Interviewer: The target is the HTH-type transcriptional regulator MT1864/Rv1816-like C-terminal domain-containing protein from Actinomycetes.

Target sequence: MSGWIFASPIAPPNRRPGSVRHQAALRIEQVLFDLTVELWRTQPFAVHDLAHLPTSLREQLTAYSAAIDGRLPAETAHIFLSCWSRLYGLLCMEILHQLDFAYTDLEPVFEECLRDLAVALGIDDTAA

Starting minibinder: DDDDEDEALARRIEELARMFRMNLRGLAERFKEKDDDDEEHEKKIKELYKTLLELVRIILEEQ

This is the structural model for those sequences.
């Protein structure tokens, strides 16, 4: 059984305008979420101490973790949400042409983003 | 007609999600091995990039 995001059925097909957009958003998030859960369970990665985070952030992460039935602890959800927002935000800015002032080819920036995410998730553990 | 286009788009989204999952796992494995074939690595990154751009374009164009 999937967690909160994936235990809830998506809206019935073709019932509402925007159901396809909602499906696409859920599928992107689902892929990264599933990988993060798998990595946490098999190769736990470094997390930040919740006690050292601003109170508002700690409370929001705790609420999110509860909303997904603890599939990720709050400190792990912090890492996931940071990775997700960075990846999704970068891609959104590319599609919306909001980086054209600096970049004509974003692919190397995307690769750098992926490598940073791999480090954050403990996949790329080399010092090289 | 609109229903047919929505169904085709939904099928495309599922195909893209499968590609994303497969390519992401492949990249994760290659990162761990340190044995980078630069050409193969670049192809995987390019495929992932294009896949994700198409998915995000779908999300944003329907807003």
């Amino acid at each position: 059984m999937s967690g909160w995001i994936f235990a809830s059925p998506i809206a019935p097909p073709n019932r509402r305008p925007g159901s396809v957009r909602h499906q696409a958003a859920l599928r992107i998030e689902q892929v990264l979420f599933d990988l993060t859960v798998e990595l946490w369970r098999t190769q736990p990665f470094a997390v930040h101490d919740l006690a050292h985070l601003p109170t508002s952030l700690r409370e929001q992460l705790t609420a999110y973790s509860a909303a997904i039935d603890g599939r990720l602890p709050a400190e792990t959800a912090h890492i996931f949400l940071s990775c997700w927002s960075r990846l999704y935000g970068l891609l959104c800015m590319e599609i919306l042409h909001q980086l054209d002032f600096a970049y004509t080819d974003l692919e190397p920036v995307f690769e750098e983003c992926l490598r940073d995410l791999a480090v954050a998730l403990g996949i790329d553990d080399t010092a090289a | 007609d609109d229903d047919d286009e929505d169904e085709a788009l939904a099928r495309r989204i599922e195909e893209l999600a499968r590609m994303f999952r497969m390519n992401l796992r492949g990249l994760a494995e290659r990162f761990k091995e340190k044995d980078d074939d630069d050409e193969e690595h670049e192809k995987k990154i390019k495929e992932l990039y294009k896949t994700l751009l198409e998915l995000v374009r779908i999300i944003l164009e329907e807003q």

Designer: All structures and outcomes here are model predictions, untested by experiment.

Interviewer: The first round is p.Asp3Tyr + p.Ile13Leu + p.Leu24Ile + p.Leu52Tyr. Asp3 has no steady partner, Ile13 touches target Val20, Gln23 and Ala24, Leu24 meets target Leu35, and Leu52 meets target Leu87, Leu91 and Phe110. Which way would predicted binding move?

Designer: Sharply downward, most likely. The model cannot place this binder reliably. Tyrosine may be too large and polar for Leu52's hydrophobic niche, but the mutations' effects can't be separated.

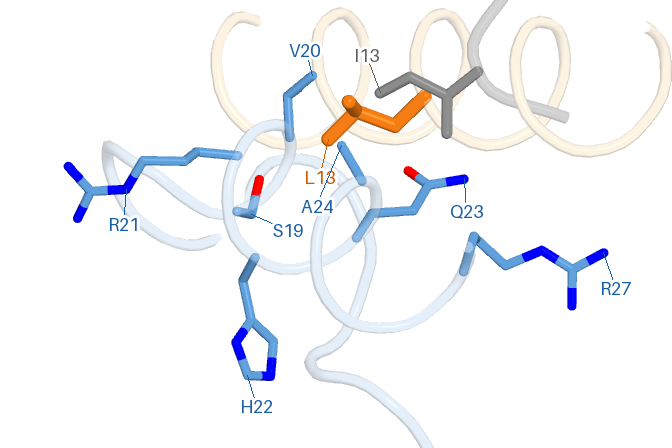
p.Ile13Leu overlaid on the earlier pose near target Val20, Gln23 and Ala24, with the old side chain gray, the new orange and target residues blue. These views use one predicted model apiece and draw its polar contacts as dashes; the description keeps to bonds found in a majority of the models.

Interviewer: Binder Glu14 hydrogen-bonds to target Gln23 and pairs with Arg27. Binder Arg21 touches target Val31 and pairs with Asp34, though near the like-charged Arg27. Is modelled binding worse or better with p.Glu14Val + p.Arg21Trp?

Designer: Predicted to be much worse. Val14 finds no partner, while Trp21 reaches target Leu35 and Leu39. Losing the salt bridges and nearby first-helix contacts probably outweighs that gain.

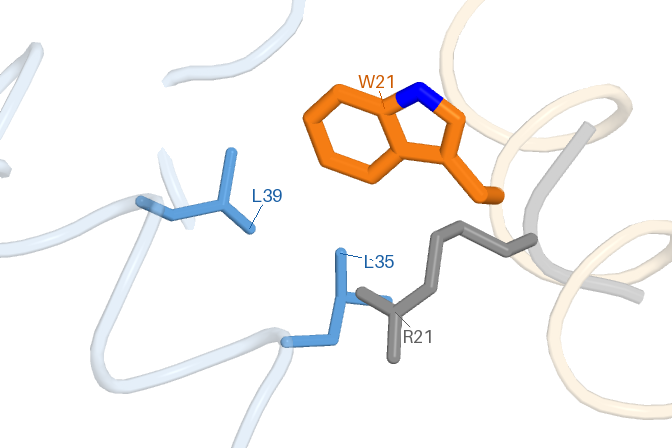
p.Arg21Trp near target Leu35 and Leu39, with the old binder overlaid on the new pose.

Interviewer: Ala17, in the binder's first helix, rests against target Arg27. Should I prioritize p.Ala17Ile?

Designer: Yes, predicted binding rises, and this becomes the working design. Ile17 also reaches target Ile28, plausibly filling hydrophobic space that alanine leaves empty, although some neighboring polar contacts disappear.

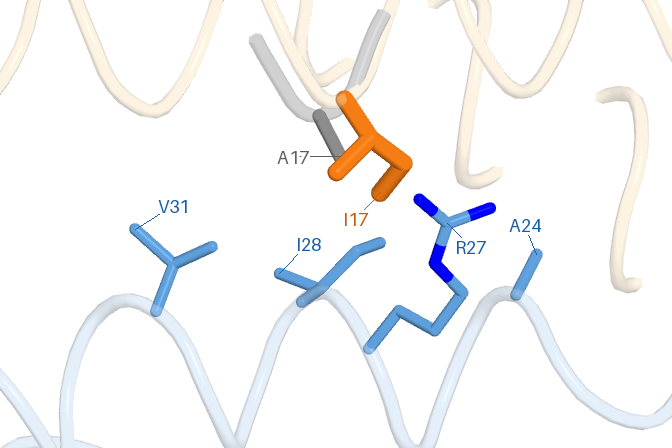
p.Ala17Ile beside target Arg27 and Ile28.

Interviewer: Would ordering p.Ile13Ala + p.Leu24Pro + p.Ile45Val + p.Leu53Met be expected to give me a better binder? On the target, Ile13 touches Val20 and Ala24; Leu24 touches Leu32 and Leu35; Ile45 touches Phe110, Glu111 and Leu114; and Leu53 touches Leu91, Glu94 and Ile95.

Designer: No, a far worse one is predicted. The binder shifts. Met53 keeps its partners, but Ala13 and Pro24 lose theirs, and Val45 misses target Leu114. Smaller side chains and a helix-breaking proline could both contribute.

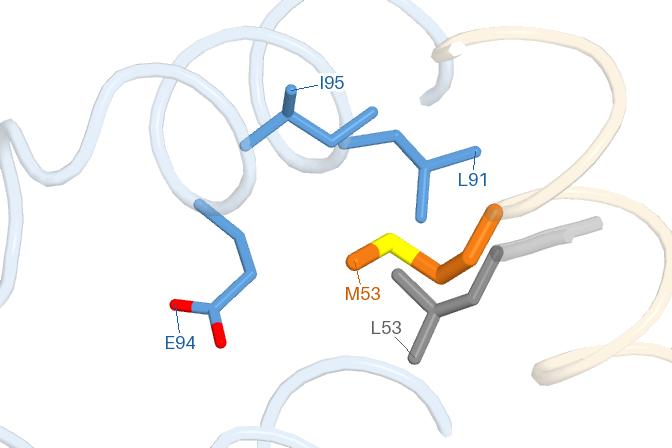
p.Leu53Met beside target Leu91, Glu94 and Ile95.

Interviewer: Would one anticipate a drop in predicted binding with p.Leu24Met alone, replacing that leucine against target Leu32 and Leu35?

Designer: Yes, binding is predicted to weaken. Methionine only grazes them, suggesting that leucine's branched shape fits better.

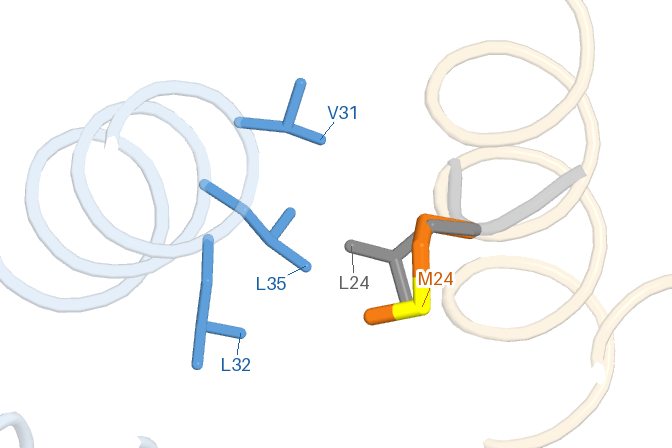
p.Leu24Met near target Leu32 and Leu35.

Interviewer: Would p.Glu14Asp + p.Tyr49His + p.Leu60Phe + p.Glu62Leu be worth keeping? Glu14 now just brushes target Arg27. In the second helix, Tyr49 touches target Leu91, Leu106, Glu107 and Phe110, and Leu60 touches target Cys92, Ile95 and Leu96. Glu62, in the tail, has no partner.

Designer: Yes, predicted binding improves, and all four join the working design. Asp14 forms a salt bridge with target Arg27, and His49 hydrogen-bonds to target Glu94 and Glu107. Phe60 retains leucine's partners, while Leu62 reaches target Pro17, Gly18 and Arg21. Better polar pairing and added packing may both help, but no mutation is isolated.

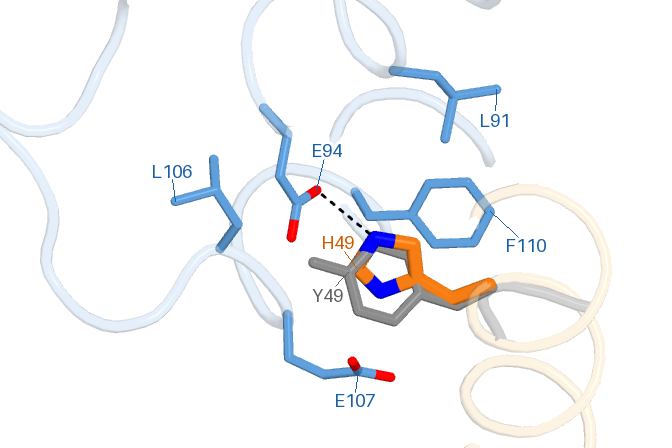
p.Tyr49His among target Glu94, Leu106, Glu107 and Phe110.

Interviewer: Binder Phe20 lies against target Ile28 and Val31, and His49 makes those hydrogen bonds. Where would p.Phe20Glu + p.His49Asn move computed binding?

Designer: Far downward, most likely, with no dependable pose. Burying a charge on a hydrophobic patch is probably costly, and asparagine lacks histidine's ring for packing.

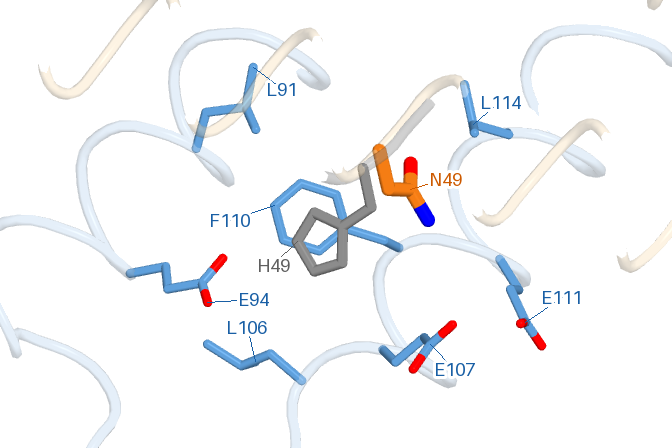
p.His49Asn near target Glu94, Glu107 and Phe110.

Interviewer: Is predicted binding worse or better with p.Arg21Lys + p.His49Asn + p.Ile59Pro + p.Leu62Val? Binder Arg21 touches target Val31, Ile59 touches target Ala24 and Ala25, and His49 and Leu62 sit as described.

Designer: Much worse in the model, again without a trustworthy pose. Proline may disrupt the second helix. Asn49 features in both poor results, but never alone.

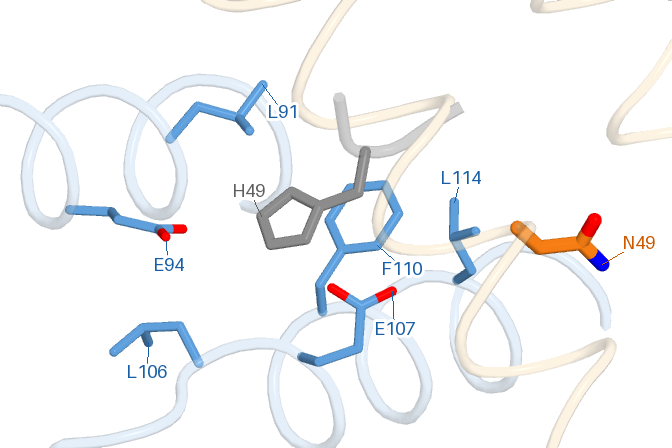
p.His49Asn overlaid on the earlier pose near target Glu94, Glu107 and Phe110.

Interviewer: Binder Asp6 touches target Arg15, Arg16 and Pro17, while binder Asp38 has no steady contact. Should I prioritize p.Asp6Glu + p.Asp38Glu?

Designer: Yes, computed binding rises, and both enter the working design. Glu6 touches only target Pro17, but binder Glu38 forms a salt bridge with target Arg115, and binder Lys34 gains one with target Asp125. Glutamate's extra reach may help, though the pair is judged together.

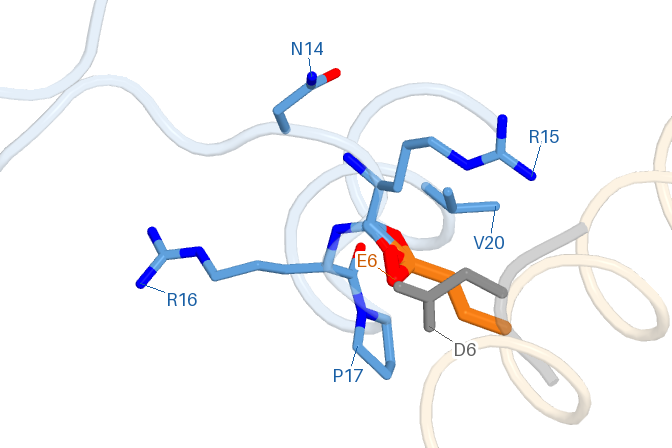
p.Asp6Glu near target Arg15, Arg16 and Pro17.

Interviewer: Would p.Ile59Thr, against target Ala24 and Ala25, be expected to give me a better binder?

Designer: No, a worse one is predicted. Threonine touches the same alanines, but its hydroxyl probably suits that nonpolar surface poorly. The salt bridge to target Arg115 also disappears.

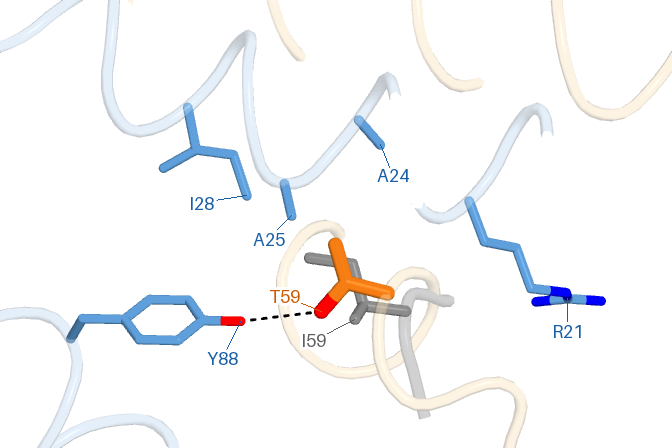
p.Ile59Thr beside target Ala24 and Ala25.

Interviewer: Binder Lys32 touches target Ile123. Is the p.Lys32Arg variant expected to bind less well?

Designer: No, comparable binding is predicted, so lysine stays. Arginine adds contact with target Leu39 and hydrogen bonds to Thr42 and Gln43, which perhaps merely replace bonds to water.

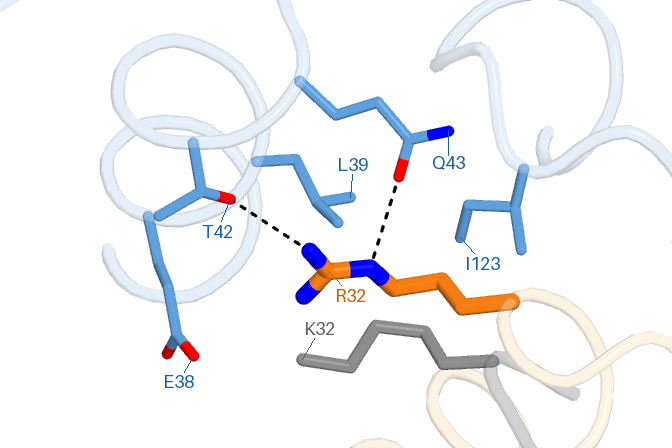
p.Lys32Arg among target Leu39, Thr42, Gln43 and Ile123.

Interviewer: Would p.Leu9Tyr + p.Ile17Lys + p.Arg57Glu + p.Glu61Arg be worth keeping? Leu9 touches target Arg21, Ile17 touches target Arg27 and Ile28, Arg57 touches target Ile95, and Glu61 pairs with target Arg21.

Designer: No, predicted binding declines steeply, and the pose changes. Tyr9 bonds to target Ala24's backbone, Lys17 moves to target Val31 and Asp34, Glu57 stays against target Ile95, and Arg61 loses contact. Putting positive charges beside target arginines is a plausible cause.

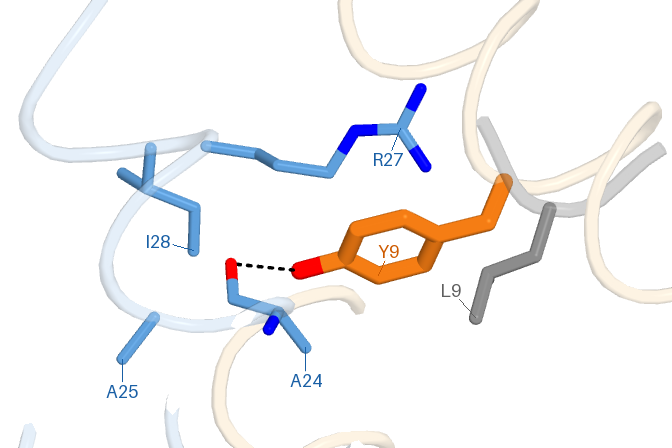
p.Leu9Tyr near target Ala24 and Arg27, with the old binder overlaid on the new pose.

Interviewer: Binder Glu42 sits near the like-charged target Glu111, and Lys32 against target Ile123. Which way would p.Lys32Arg + p.Glu42Arg move modelled binding?

Designer: Probably nowhere, so neither is kept. Arg42 pairs with target Glu111, while Arg32 only skims target Gln43 and Ile123. The contacts don't explain why relieving the repulsion brings no gain.

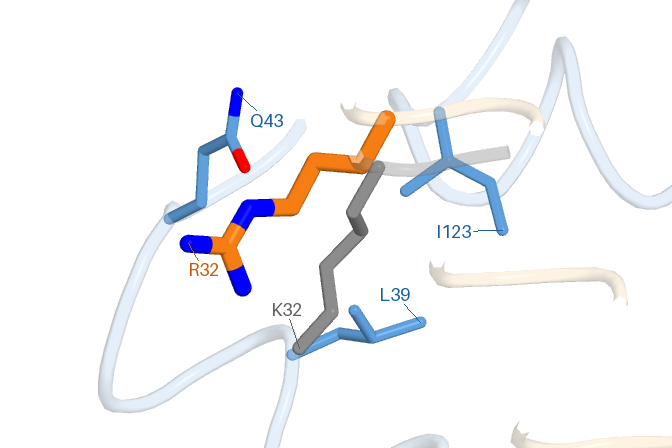
p.Lys32Arg near target Gln43 and Ile123.

Interviewer: Is computed binding worse or better with p.Lys32Arg + p.Arg57Ala, whose original residues touch target Ile123 and Ile95, respectively?

Designer: Neither, by prediction, so the working design stands. Arg32 bonds to target Thr42 and Gln43. Ala57 still touches target Ile95, suggesting the long side chain is dispensable there.

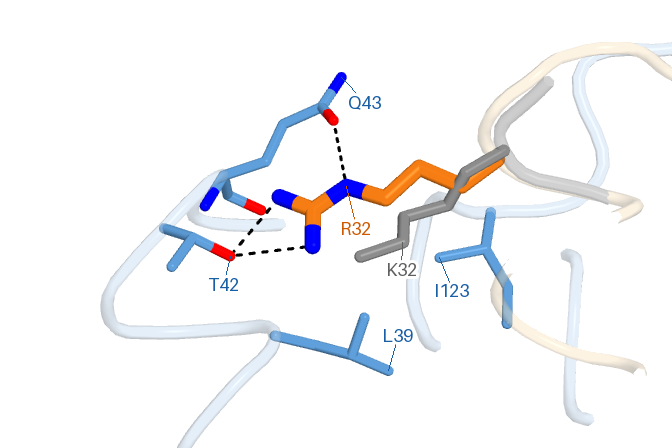
p.Lys32Arg near target Thr42 and Gln43.

Interviewer: Phe20 covers target Ile28 and Val31, and Val56 meets target Leu91, Cys92 and Ile95. Should I prioritize p.Phe20Leu + p.Val56Glu?

Designer: No, predicted binding falls. Leu20 keeps its partners and Glu56 hydrogen-bonds to target Tyr88, but binder Leu53 loses contact with target Leu91 and Ile95. A charge in this hydrophobic patch may be responsible, though the smaller Leu20 could contribute.

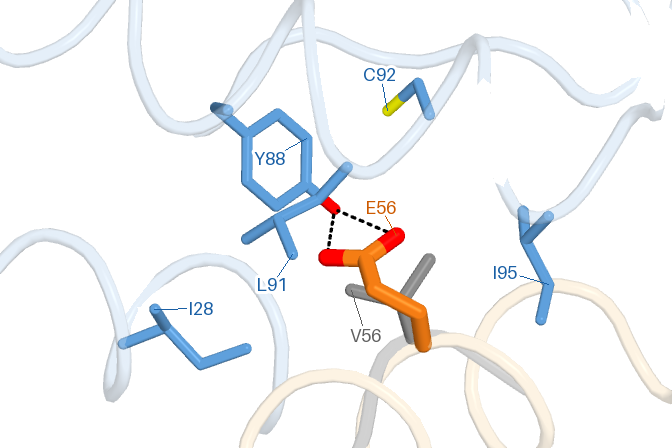
p.Val56Glu among target Tyr88, Leu91 and Ile95.

Interviewer: Binder Phe60 now touches target Cys92 and Leu96. Would p.Phe60Tyr be expected to give me a better binder?

Designer: No, an equivalent one is predicted, so phenylalanine stays. The ring keeps the same partners, and the hydroxyl apparently adds little.

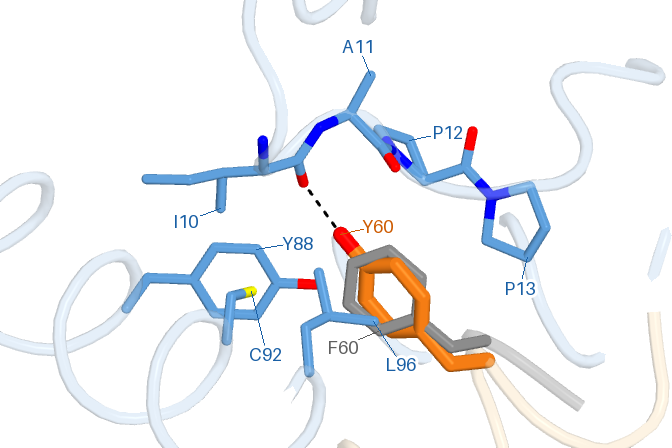
p.Phe60Tyr beside target Cys92 and Leu96.

Interviewer: Would one anticipate a fall in predicted binding with p.Arg21Lys + p.Lys32Arg, at the positions touching target Val31 and Ile123?

Designer: No, comparable binding is expected, and neither is adopted. Lys21 still touches target Val31, and Arg32 bonds to target Thr42 and Gln43. Either long, basic side chain seems to serve.

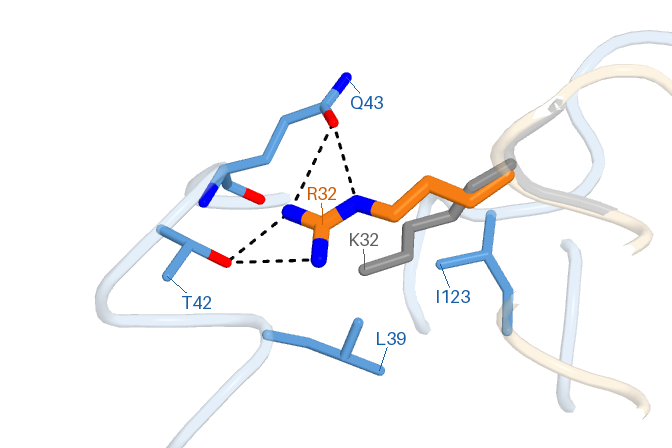
p.Lys32Arg near target Thr42, Gln43 and Ile123.

Interviewer: Would p.Glu6Ile + p.Phe31Tyr + p.Phe60Trp + p.Glu61Tyr be worth keeping? On the target, Glu6 touches Pro17, Phe31 touches Ala118, Phe60 touches Cys92 and Leu96, and Glu61 pairs with Arg21.

Designer: Not especially; predicted binding barely changes. Ile6 adds target Arg15, Tyr31 adds target Arg115 and Asp124, and Trp60 keeps its partners. Tyr61 still touches target Arg21, but the salt bridges to that arginine and to Arg115 vanish. Gains and losses may cancel.

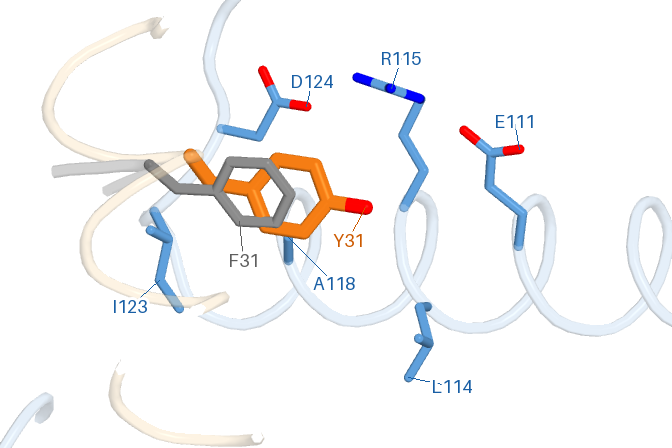
p.Phe31Tyr among target Arg115, Ala118 and Asp124.

Interviewer: Lys32 touches target Ile123, and Ile59 touches target Ala24 and Ala25. Where would p.Lys32Arg + p.Ile59Val move predicted binding?

Designer: It most likely stays flat. Arg32 bonds to target Gln43, and Val59 retains both alanines. Valine resembles threonine in shape, so polarity probably explains threonine's penalty better than size does.

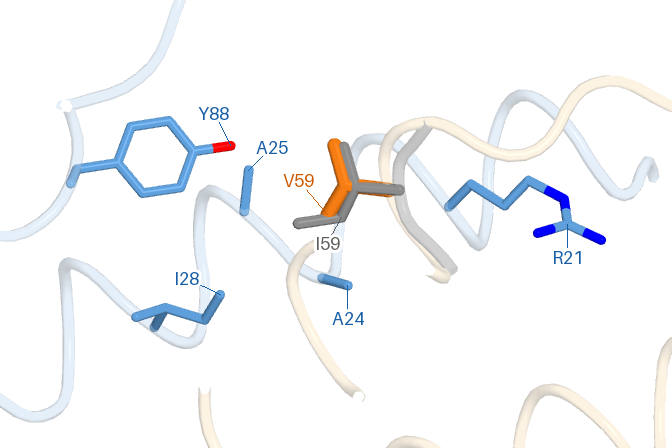
p.Ile59Val beside target Ala24 and Ala25.

Interviewer: Which design comes out best?

Designer: The one carrying p.Asp6Glu + p.Glu14Asp + p.Ala17Ile + p.Asp38Glu + p.Tyr49His + p.Leu60Phe + p.Glu62Leu. It has a confidently modelled interface and is predicted to bind far better than the start.

Its sequence: DDDDEEEALARRIDELIRMFRMNLRGLAERFKEKDDDEEEHEKKIKELHKTLLELVRIIFELQ

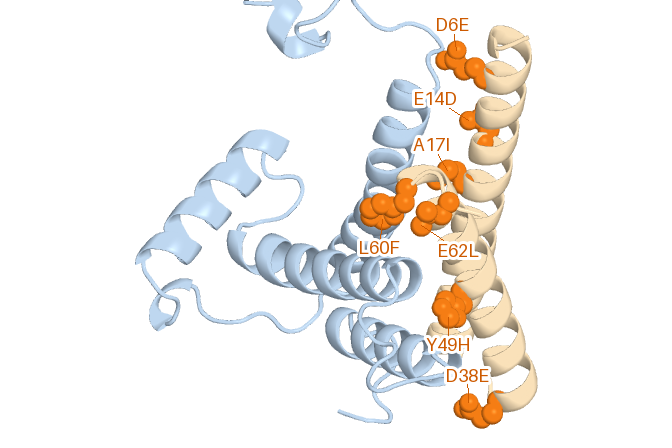
The final complex, with the target pale blue, the binder pale orange and changed side chains as orange spheres.

Interviewer: What does this target want from a binder?

Designer: The predictions favor two helices with hydrophobic contact faces. In the first, Ile17, Phe20 and Leu24 cover target Ile28, Val31 and Leu35, with single mutations supporting isoleucine at 17 and leucine at 24. In the second, Ile45, Leu48, Leu52, Leu53 and Val56 cover the patch around target Leu91, Ile95, Phe110 and Leu114. Binder position 59 prefers isoleucine or valine, and 60 accepts different aromatic rings.

Around that core, the favored design places acidic Asp14, Glu38 and Glu61 opposite target Arg27, Arg115 and Arg21, and His49 between target Glu94 and Glu107, although none is examined alone. Swaps at binder positions 32, 42 and 57 bring no predicted gain, even when they add polar bonds. The predictions argue against prolines in the helices, polar or charged groups on the hydrophobic patches, and positive charges facing the target's arginines.